Redesigning a nanobody against a PilZ domain-containing protein

Target, a PilZ domain-containing protein from Geobacteraceae: MHGKKRSDQRFTLLSKGRMDINGAHYNCLVDNISTIGALIEVTASEQKHISVGETGILNTVLLSPVKFLCKVVRINLNQVGLQFVGN

Starting nanobody: EVQLLESGGGLVQPGGSLRLSCAASGRTSSDLVMGWFRQAPGKGREFVATIILSFRRTYYGDSVKGRFTISRDNSKNTAYLQMNSLRAEDTAVYYCAADDWKPRPIFEPSGYDYWGQGTQVTVSS

A model of the two together, with the target as the first chain:
């Protein structure tokens, strides 16, 4: 559900991550992250295996290791937009 | 296991240049991230530069941006740090570091599992 929460503050996180979708593991760079989503980058060879609408787990590090259940909502070249789902 | 071997350190005058090399061997992978940190006496390890070939990305510490260039030979597991316009404050032991792609920070020593023995760079003032 899209709430009217106004978390416009994005934390620029230049960190390594891993995106797990359907048993496959994708190395990624986490460009920015907020309370509602993240922008990641993947390689061109990995991008071709990722589709809008898929769900998965984003593994990364903020202050400590974290995992986010997320849905792929946008793909532009090697950039993948993620929306965090559930709570 | 990954082994890192640095070379190219030495003594140089202010304004001079040096090129450091770091050869990686052992159990390497195509996703090996390589970079450089430095440690001056009495200080912690400071981020200098990192290269991530698979993403065609390079990152630099603020104090070296514009003066240092990191690169990597695609056919070898060797990273290079070209250091230009050297200053006295660049005097430090320079450590090569590598990470076999774990979800970890890029700009912190804690993000890297493998470390070389270090090579001394001294910029005489």

The site is a patch of target strands and neighboring loops. The nanobody's CDR3 loop lies along target residues Leu14 to Gly17, with its Asp99 forming a salt bridge to the target's Lys16 and its Trp101 reaching across to Asn27, Cys28 and Leu29. From CDR2, Phe55 rests against target residues including Leu29, Val42 and Thr43, while Arg57 pairs with the target's Glu41. Numbering is sequential along each chain, with no antibody scheme applied.

All the structures and binding outcomes here come from computation, not measurement. Each mutant is built on and compared with the reference, meaning the best design so far.

1. I52Y makes predicted binding far weaker. The nanobody's Ile52, in CDR2, only grazes the target's Leu29, yet with tyrosine there the complex has no reliable modelled arrangement. A long, rigid ring may not fit the available space. The starting design remains the reference.

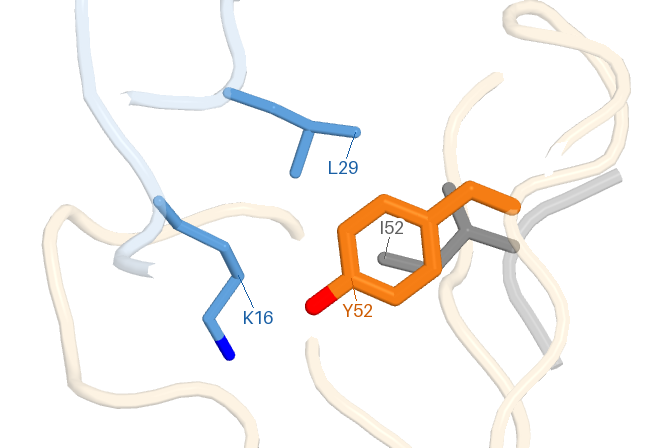
I52Y near target Lys16 and Leu29, with the old side chain in gray, the new one in orange and target residues in blue. Throughout, dashed lines are the polar contacts of just the one model drawn; the text goes by what most predictions agree on, which may be fewer bonds.

2. Once F55M is introduced, the modelled interaction persists essentially unaltered. Methionine keeps phenylalanine's contacts with target Cys28, Leu29, Val42 and Thr43, giving up Glu41. A flexible hydrophobic chain can apparently stand in for the ring here, but it offers no advantage, so Phe55 stays.

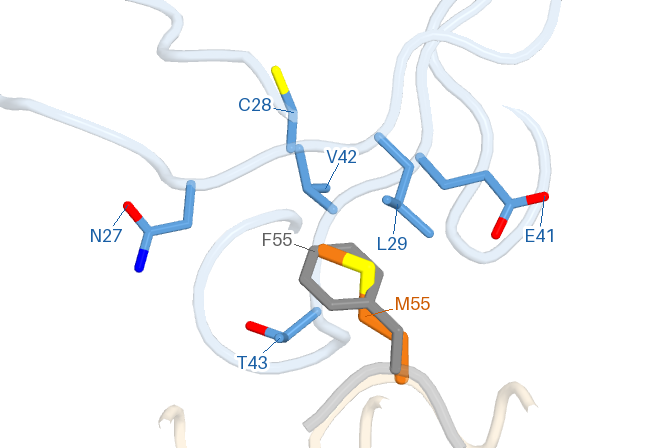
F55M with target Asn27 to Leu29 and Glu41 to Thr43.

3. The R57L change seems to hurt predicted binding. Arginine forms a salt bridge with the target's Glu41, whereas leucine has no charge and merely brushes the target's Leu29. Losing the ion pair is the likely cost, and the substitution is dropped.

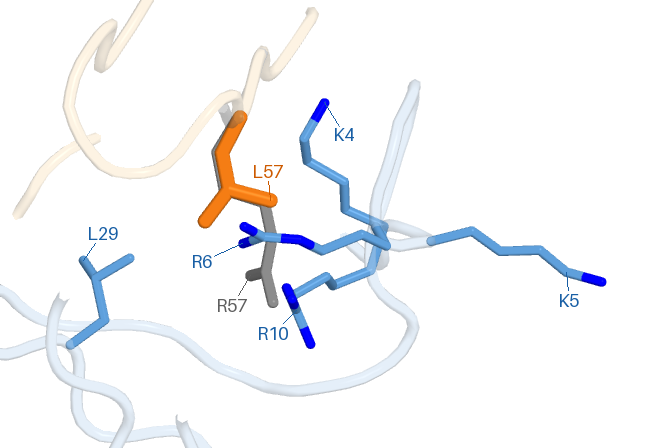
R57L with target Lys4, Lys5, Arg6, Arg10 and Leu29, the old binder overlaid on the new pose.

4. For computed binding, F55L together with W101V is very harmful. Both nanobody rings lie against target Cys28 and Leu29, and Trp101 also hydrogen-bonds to the backbone of target Gly17. With both shrunk, the mutant cannot be placed with any confidence. Too much packing surface has probably gone, though the blame cannot be divided between the substitutions. Neither is kept.

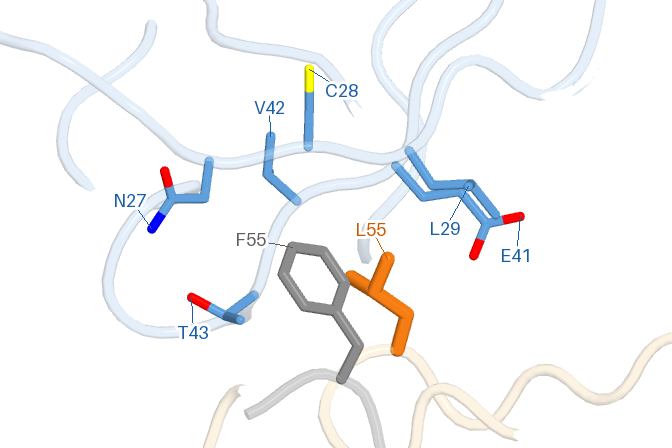
F55L with target residues including Cys28, Leu29, Val42 and Thr43.

5. G111I makes predicted binding much weaker. This CDR3 glycine sits just within reach of the target's Lys16, and the isoleucine mutant yields no trustworthy complex. A branched side chain may crowd the lysine or prevent a backbone shape that glycine allows. Gly111 stays.

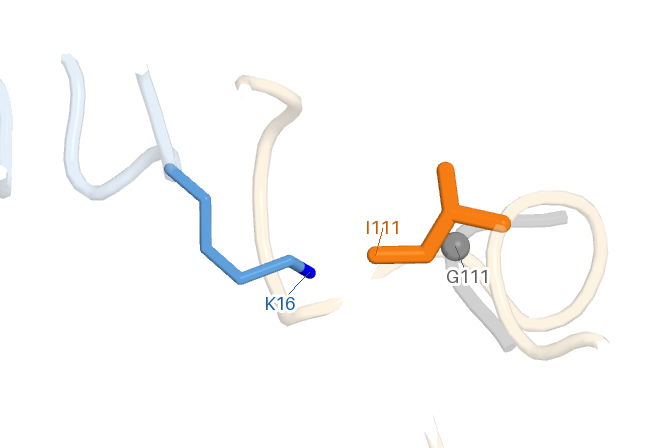
G111I beside target Lys16, the mutant overlaid on the earlier design's pose.

6. With P103E in CDR3, the modelled interaction is about as strong as before. Glutamate retains proline's packing on target Gly17, Asn59 and Thr60 and adds a salt bridge to Arg18. The extra contact brings no clear benefit, perhaps because an ion pair must compete with water. The reference is unchanged.

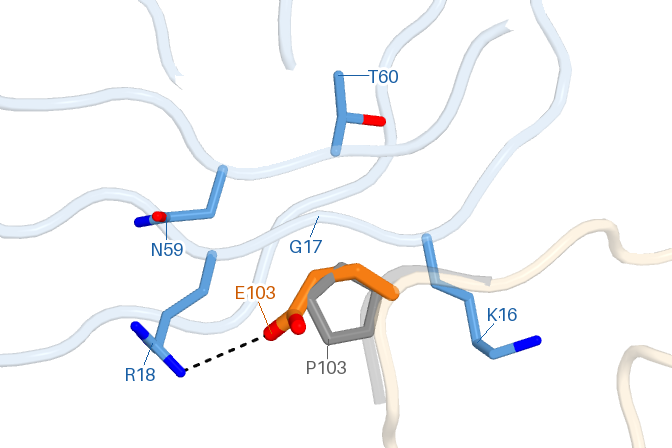
P103E with target Lys16, Gly17, Arg18, Asn59 and Thr60.

7. The V33K change appears to hurt badly in the prediction. Val33, in CDR1, lightly touches the target's Lys16, and the mutant has no dependable binding pose. Putting a long, positively charged side chain next to another plausibly causes both repulsion and crowding. Valine is retained.

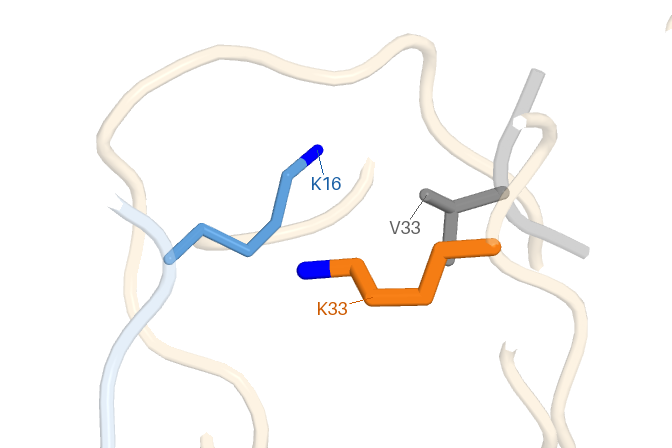
V33K beside target Lys16.

8. R57P is harmful to predicted binding. The salt bridge to target Glu41 dwindles to a glancing contact, and the nanobody's Phe55 loses its hold on target Cys28, Leu29 and Glu41. The nanobody's Asp31 also ends up near the like-charged target Glu46. Leucine and proline both fall short here, which suggests that the arginine's charge matters, and Arg57 stays.

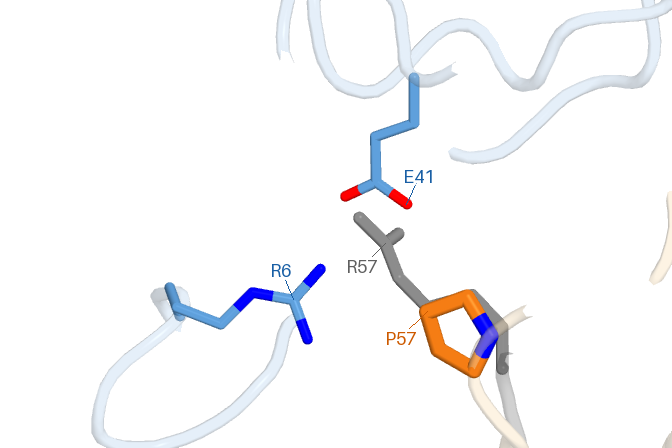
R57P with target Arg6 and Glu41, the old binder overlaid on the new pose.

9. R104Y and F107N together make predicted binding stronger. Tyr104 keeps arginine's backbone-to-backbone hydrogen bond with target Lys16 and adds packing on Val61. Asn107 gives up phenylalanine's contact with target Leu14 and finds no steady partner, but the neighboring Ile106 gains a backbone-to-backbone bond with that leucine. CDR3 may be sitting better along the target chain, though neither substitution can be credited alone. This mutant becomes the reference.

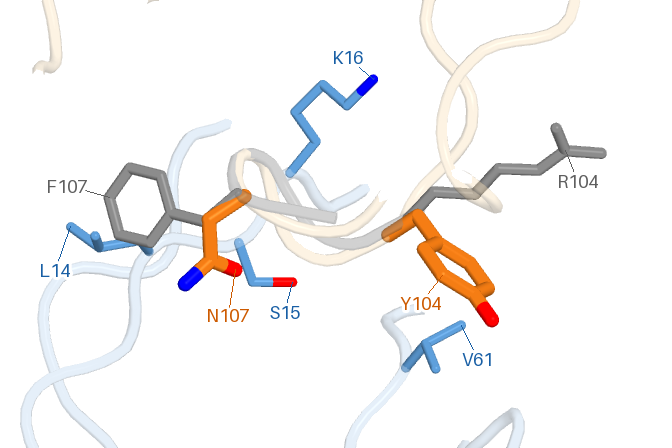
R104Y and F107N with target Leu14, Ser15, Lys16 and Val61.

10. Once K102H is introduced, the computed interaction holds about steady. Both lysine and histidine hydrogen-bond to the target's Lys16 through their own backbone, which may be why the side chain makes little difference. The reference keeps Lys102.

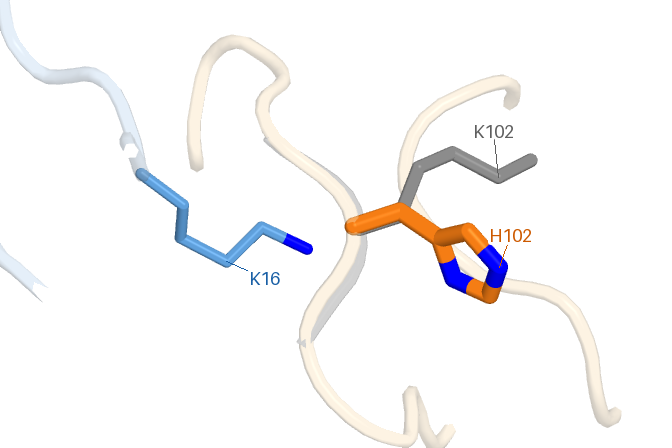
K102H beside target Lys16.

11. The P103D change seems to help predicted binding. Proline's packing on target Gly17 gives way to a hydrogen bond from the aspartate's backbone to target Lys16. The nanobody's Val33 and Ile52 now pack on that lysine too, although Trp101 loses several contacts. Tighter enclosure of Lys16 may be the benefit. Charge alone is a doubtful explanation, since glutamate made no difference here in an earlier reference. Asp103 is carried forward.

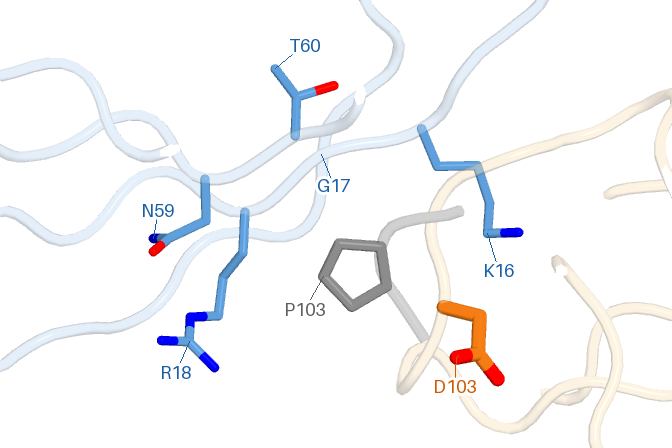
P103D with target Lys16 to Arg18, Asn59 and Thr60.

12. For modelled binding, Y104W is detrimental. In the current reference, Tyr104 spreads across target Lys16, Gly17, Arg18, Asn59, Thr60 and Val61. Tryptophan preserves the backbone bond to Lys16 but packs only on Val61. The larger ring system apparently cannot settle onto the same surface, so tyrosine stays.

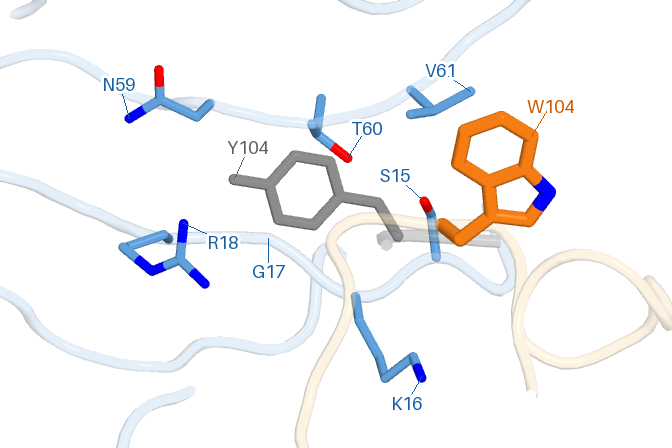
Y104W with target Ser15 to Arg18 and Asn59 to Val61.

13. Y104Q makes predicted binding far weaker. The backbone bond to target Lys16 survives again, but all of tyrosine's packing disappears, as does the contact between the nanobody's Val33 and that lysine. Taken with the tryptophan mutant, this suggests that the site favors a flat ring of about tyrosine's size. The reference stands.

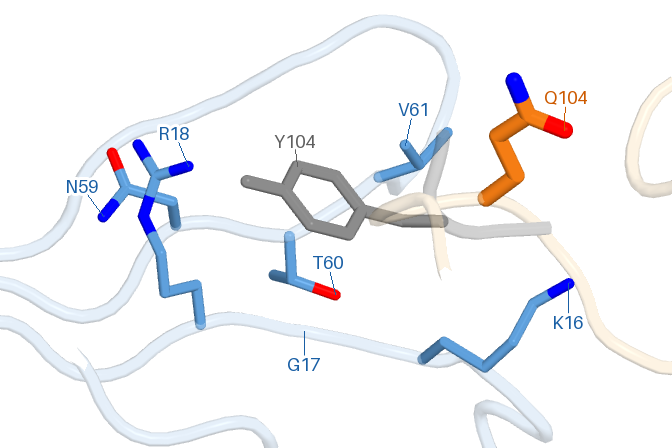
Y104Q with target Lys16 to Arg18 and Asn59 to Val61.

14. After S54N in CDR2, the predicted interaction is much the same. Serine and asparagine both just skim the target's Thr43. Exchanging one short, neutral polar side chain for another creates no new contact, and the substitution is not adopted.

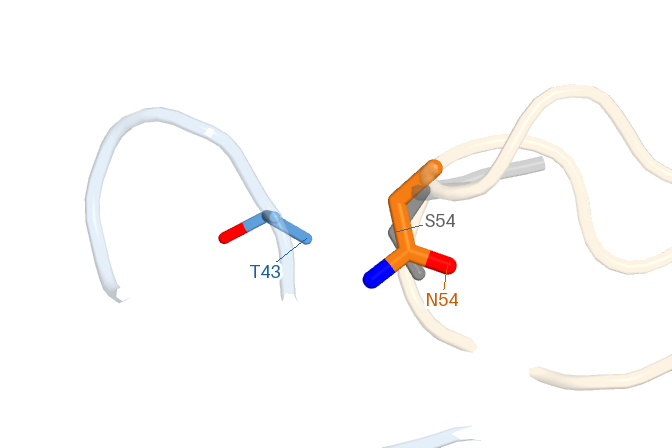
S54N beside target Thr43.

15. The pairing of F55L and N107R seems to hurt computed binding. Leu55 keeps target Leu29, Val42 and Thr43 but loses Cys28. Asn107 packs on target Leu14 in this reference, whereas arginine makes no lasting contact, and the backbone bond between the nanobody's Ile106 and that leucine goes as well. Either substitution could be responsible, and both are dropped.

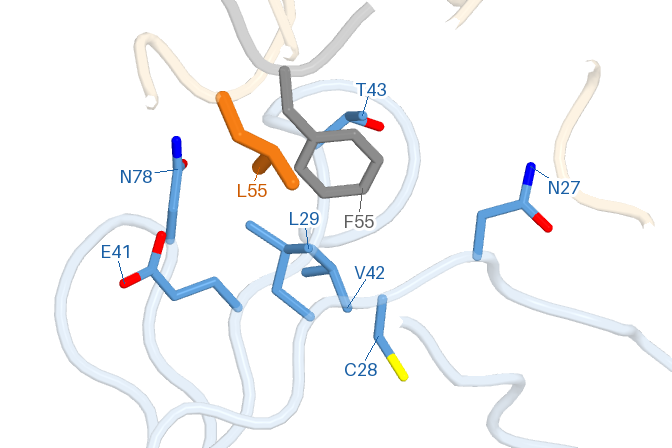
F55L with target Asn27 to Leu29, Glu41 to Thr43 and Asn78.

16. S54K is beneficial for predicted binding. Where serine hardly meets target Thr43, lysine packs against it, hydrogen-bonds to the backbone of Asn27 and forms a salt bridge with Glu46. Length and positive charge, which asparagine also lacks, probably account for the gain, even though the nanobody's Phe55 loses its own contact with target Thr43. Lys54 joins the reference.

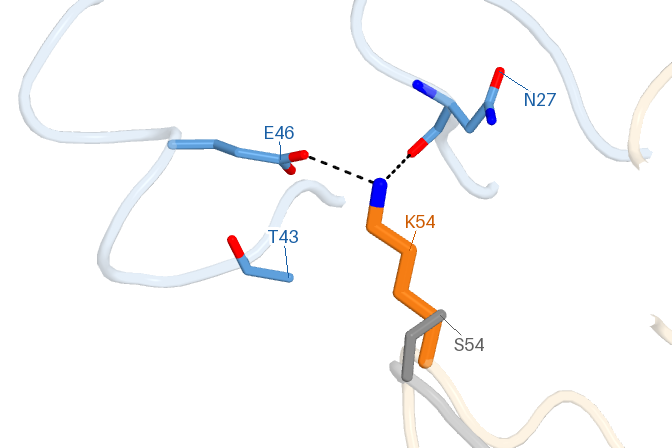
S54K with target Asn27, Thr43 and Glu46.

17. I106G makes modelled binding much weaker. Isoleucine packs along target Leu14, Ser15 and Lys16 and bonds backbone to backbone with Leu14, while glycine is left with a faint contact to target Pro65. The nanobody shifts position, and its Asp103 and Tyr104 lose their earlier backbone bonds to target Lys16. The isoleucine side chain probably holds this stretch of CDR3 in register, and it is retained.

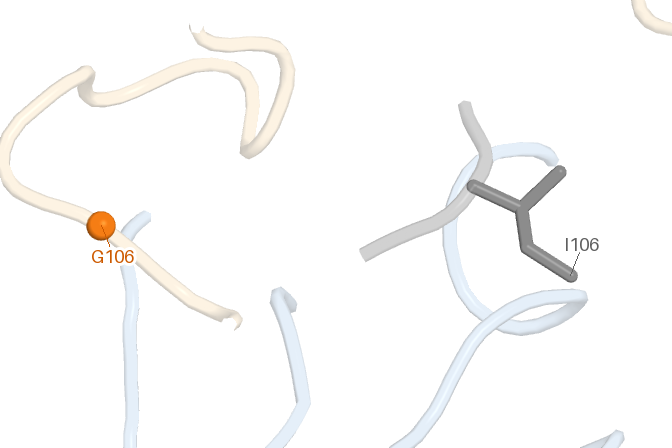
I106G with the old binder overlaid on the new pose and no target residue near enough to draw.

18. Once P105A is introduced, the predicted interaction strengthens. Proline packs on target Val61, whereas alanine only brushes Leu13, Leu14, Lys16 and Val61. Elsewhere, the nanobody's Trp101 regains target Cys28 and its Tyr104 regains Arg18, while Ile52 loses target Lys16 and Arg57 loses a salt bridge to target Asp31. These trades do not clearly explain the gain, though removing proline's ring may let the loop relax. This mutant becomes the reference.

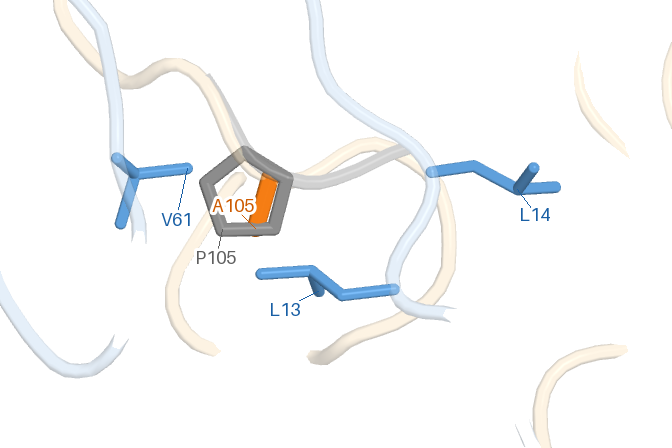
P105A with target Leu13, Leu14 and Val61.

The best design overall carries S54K, P103D, R104Y, P105A and F107N. It is predicted to bind far better than the starting nanobody, and its interface is modelled with confidence.

Final nanobody: EVQLLESGGGLVQPGGSLRLSCAASGRTSSDLVMGWFRQAPGKGREFVATIILKFRRTYYGDSVKGRFTISRDNSKNTAYLQMNSLRAEDTAVYYCAADDWKDYAINEPSGYDYWGQGTQVTVSS

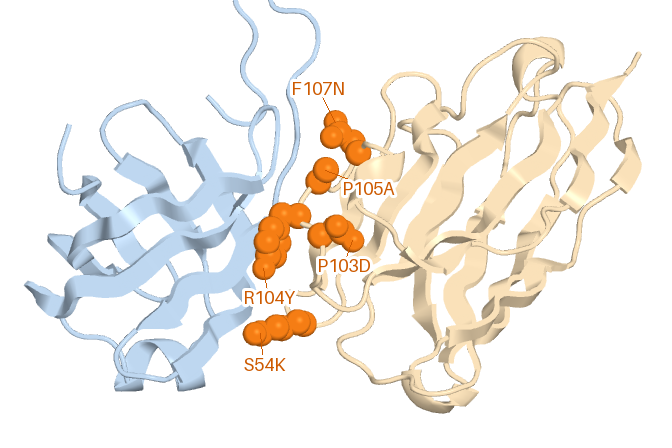
The whole final complex, with the target in pale blue, the nanobody in pale orange and side chains that differ from the start as orange spheres.

What does this target want from a binder? The predictions favor a CDR3 that runs along target Leu14 to Lys16, attached by backbone hydrogen bonds from positions 103, 104 and 106. Tyrosine suits position 104, covering target Lys16 to Arg18 and Asn59 to Val61, and position 106 calls for a hydrophobic anchor such as isoleucine. Aspartate at 103 and alanine at 105 are preferred to the original prolines. Asn107, never tested alone, ends up packing on target Phe11, Leu13 and Leu14 and bonding to the backbone of Thr12 and Leu14.

The target's Lys16 is the hub, paired with the nanobody's Asp99 and flanked by its Val33 and Trp101. In CDR2, the predictions favor long, positive side chains at 54 and 57, facing target Glu46 and Glu41 respectively. Between them, position 55 accepts phenylalanine or methionine against the patch around target Leu29.

The changes to avoid are a positive charge at 33, extra bulk at 52 or 111, tryptophan or glutamine at 104, loss of the side chain at 106 or the charge at 57, and shrinking 55 and 101 together. Even positions that scarcely touch this target can be predicted to tolerate a larger side chain very poorly.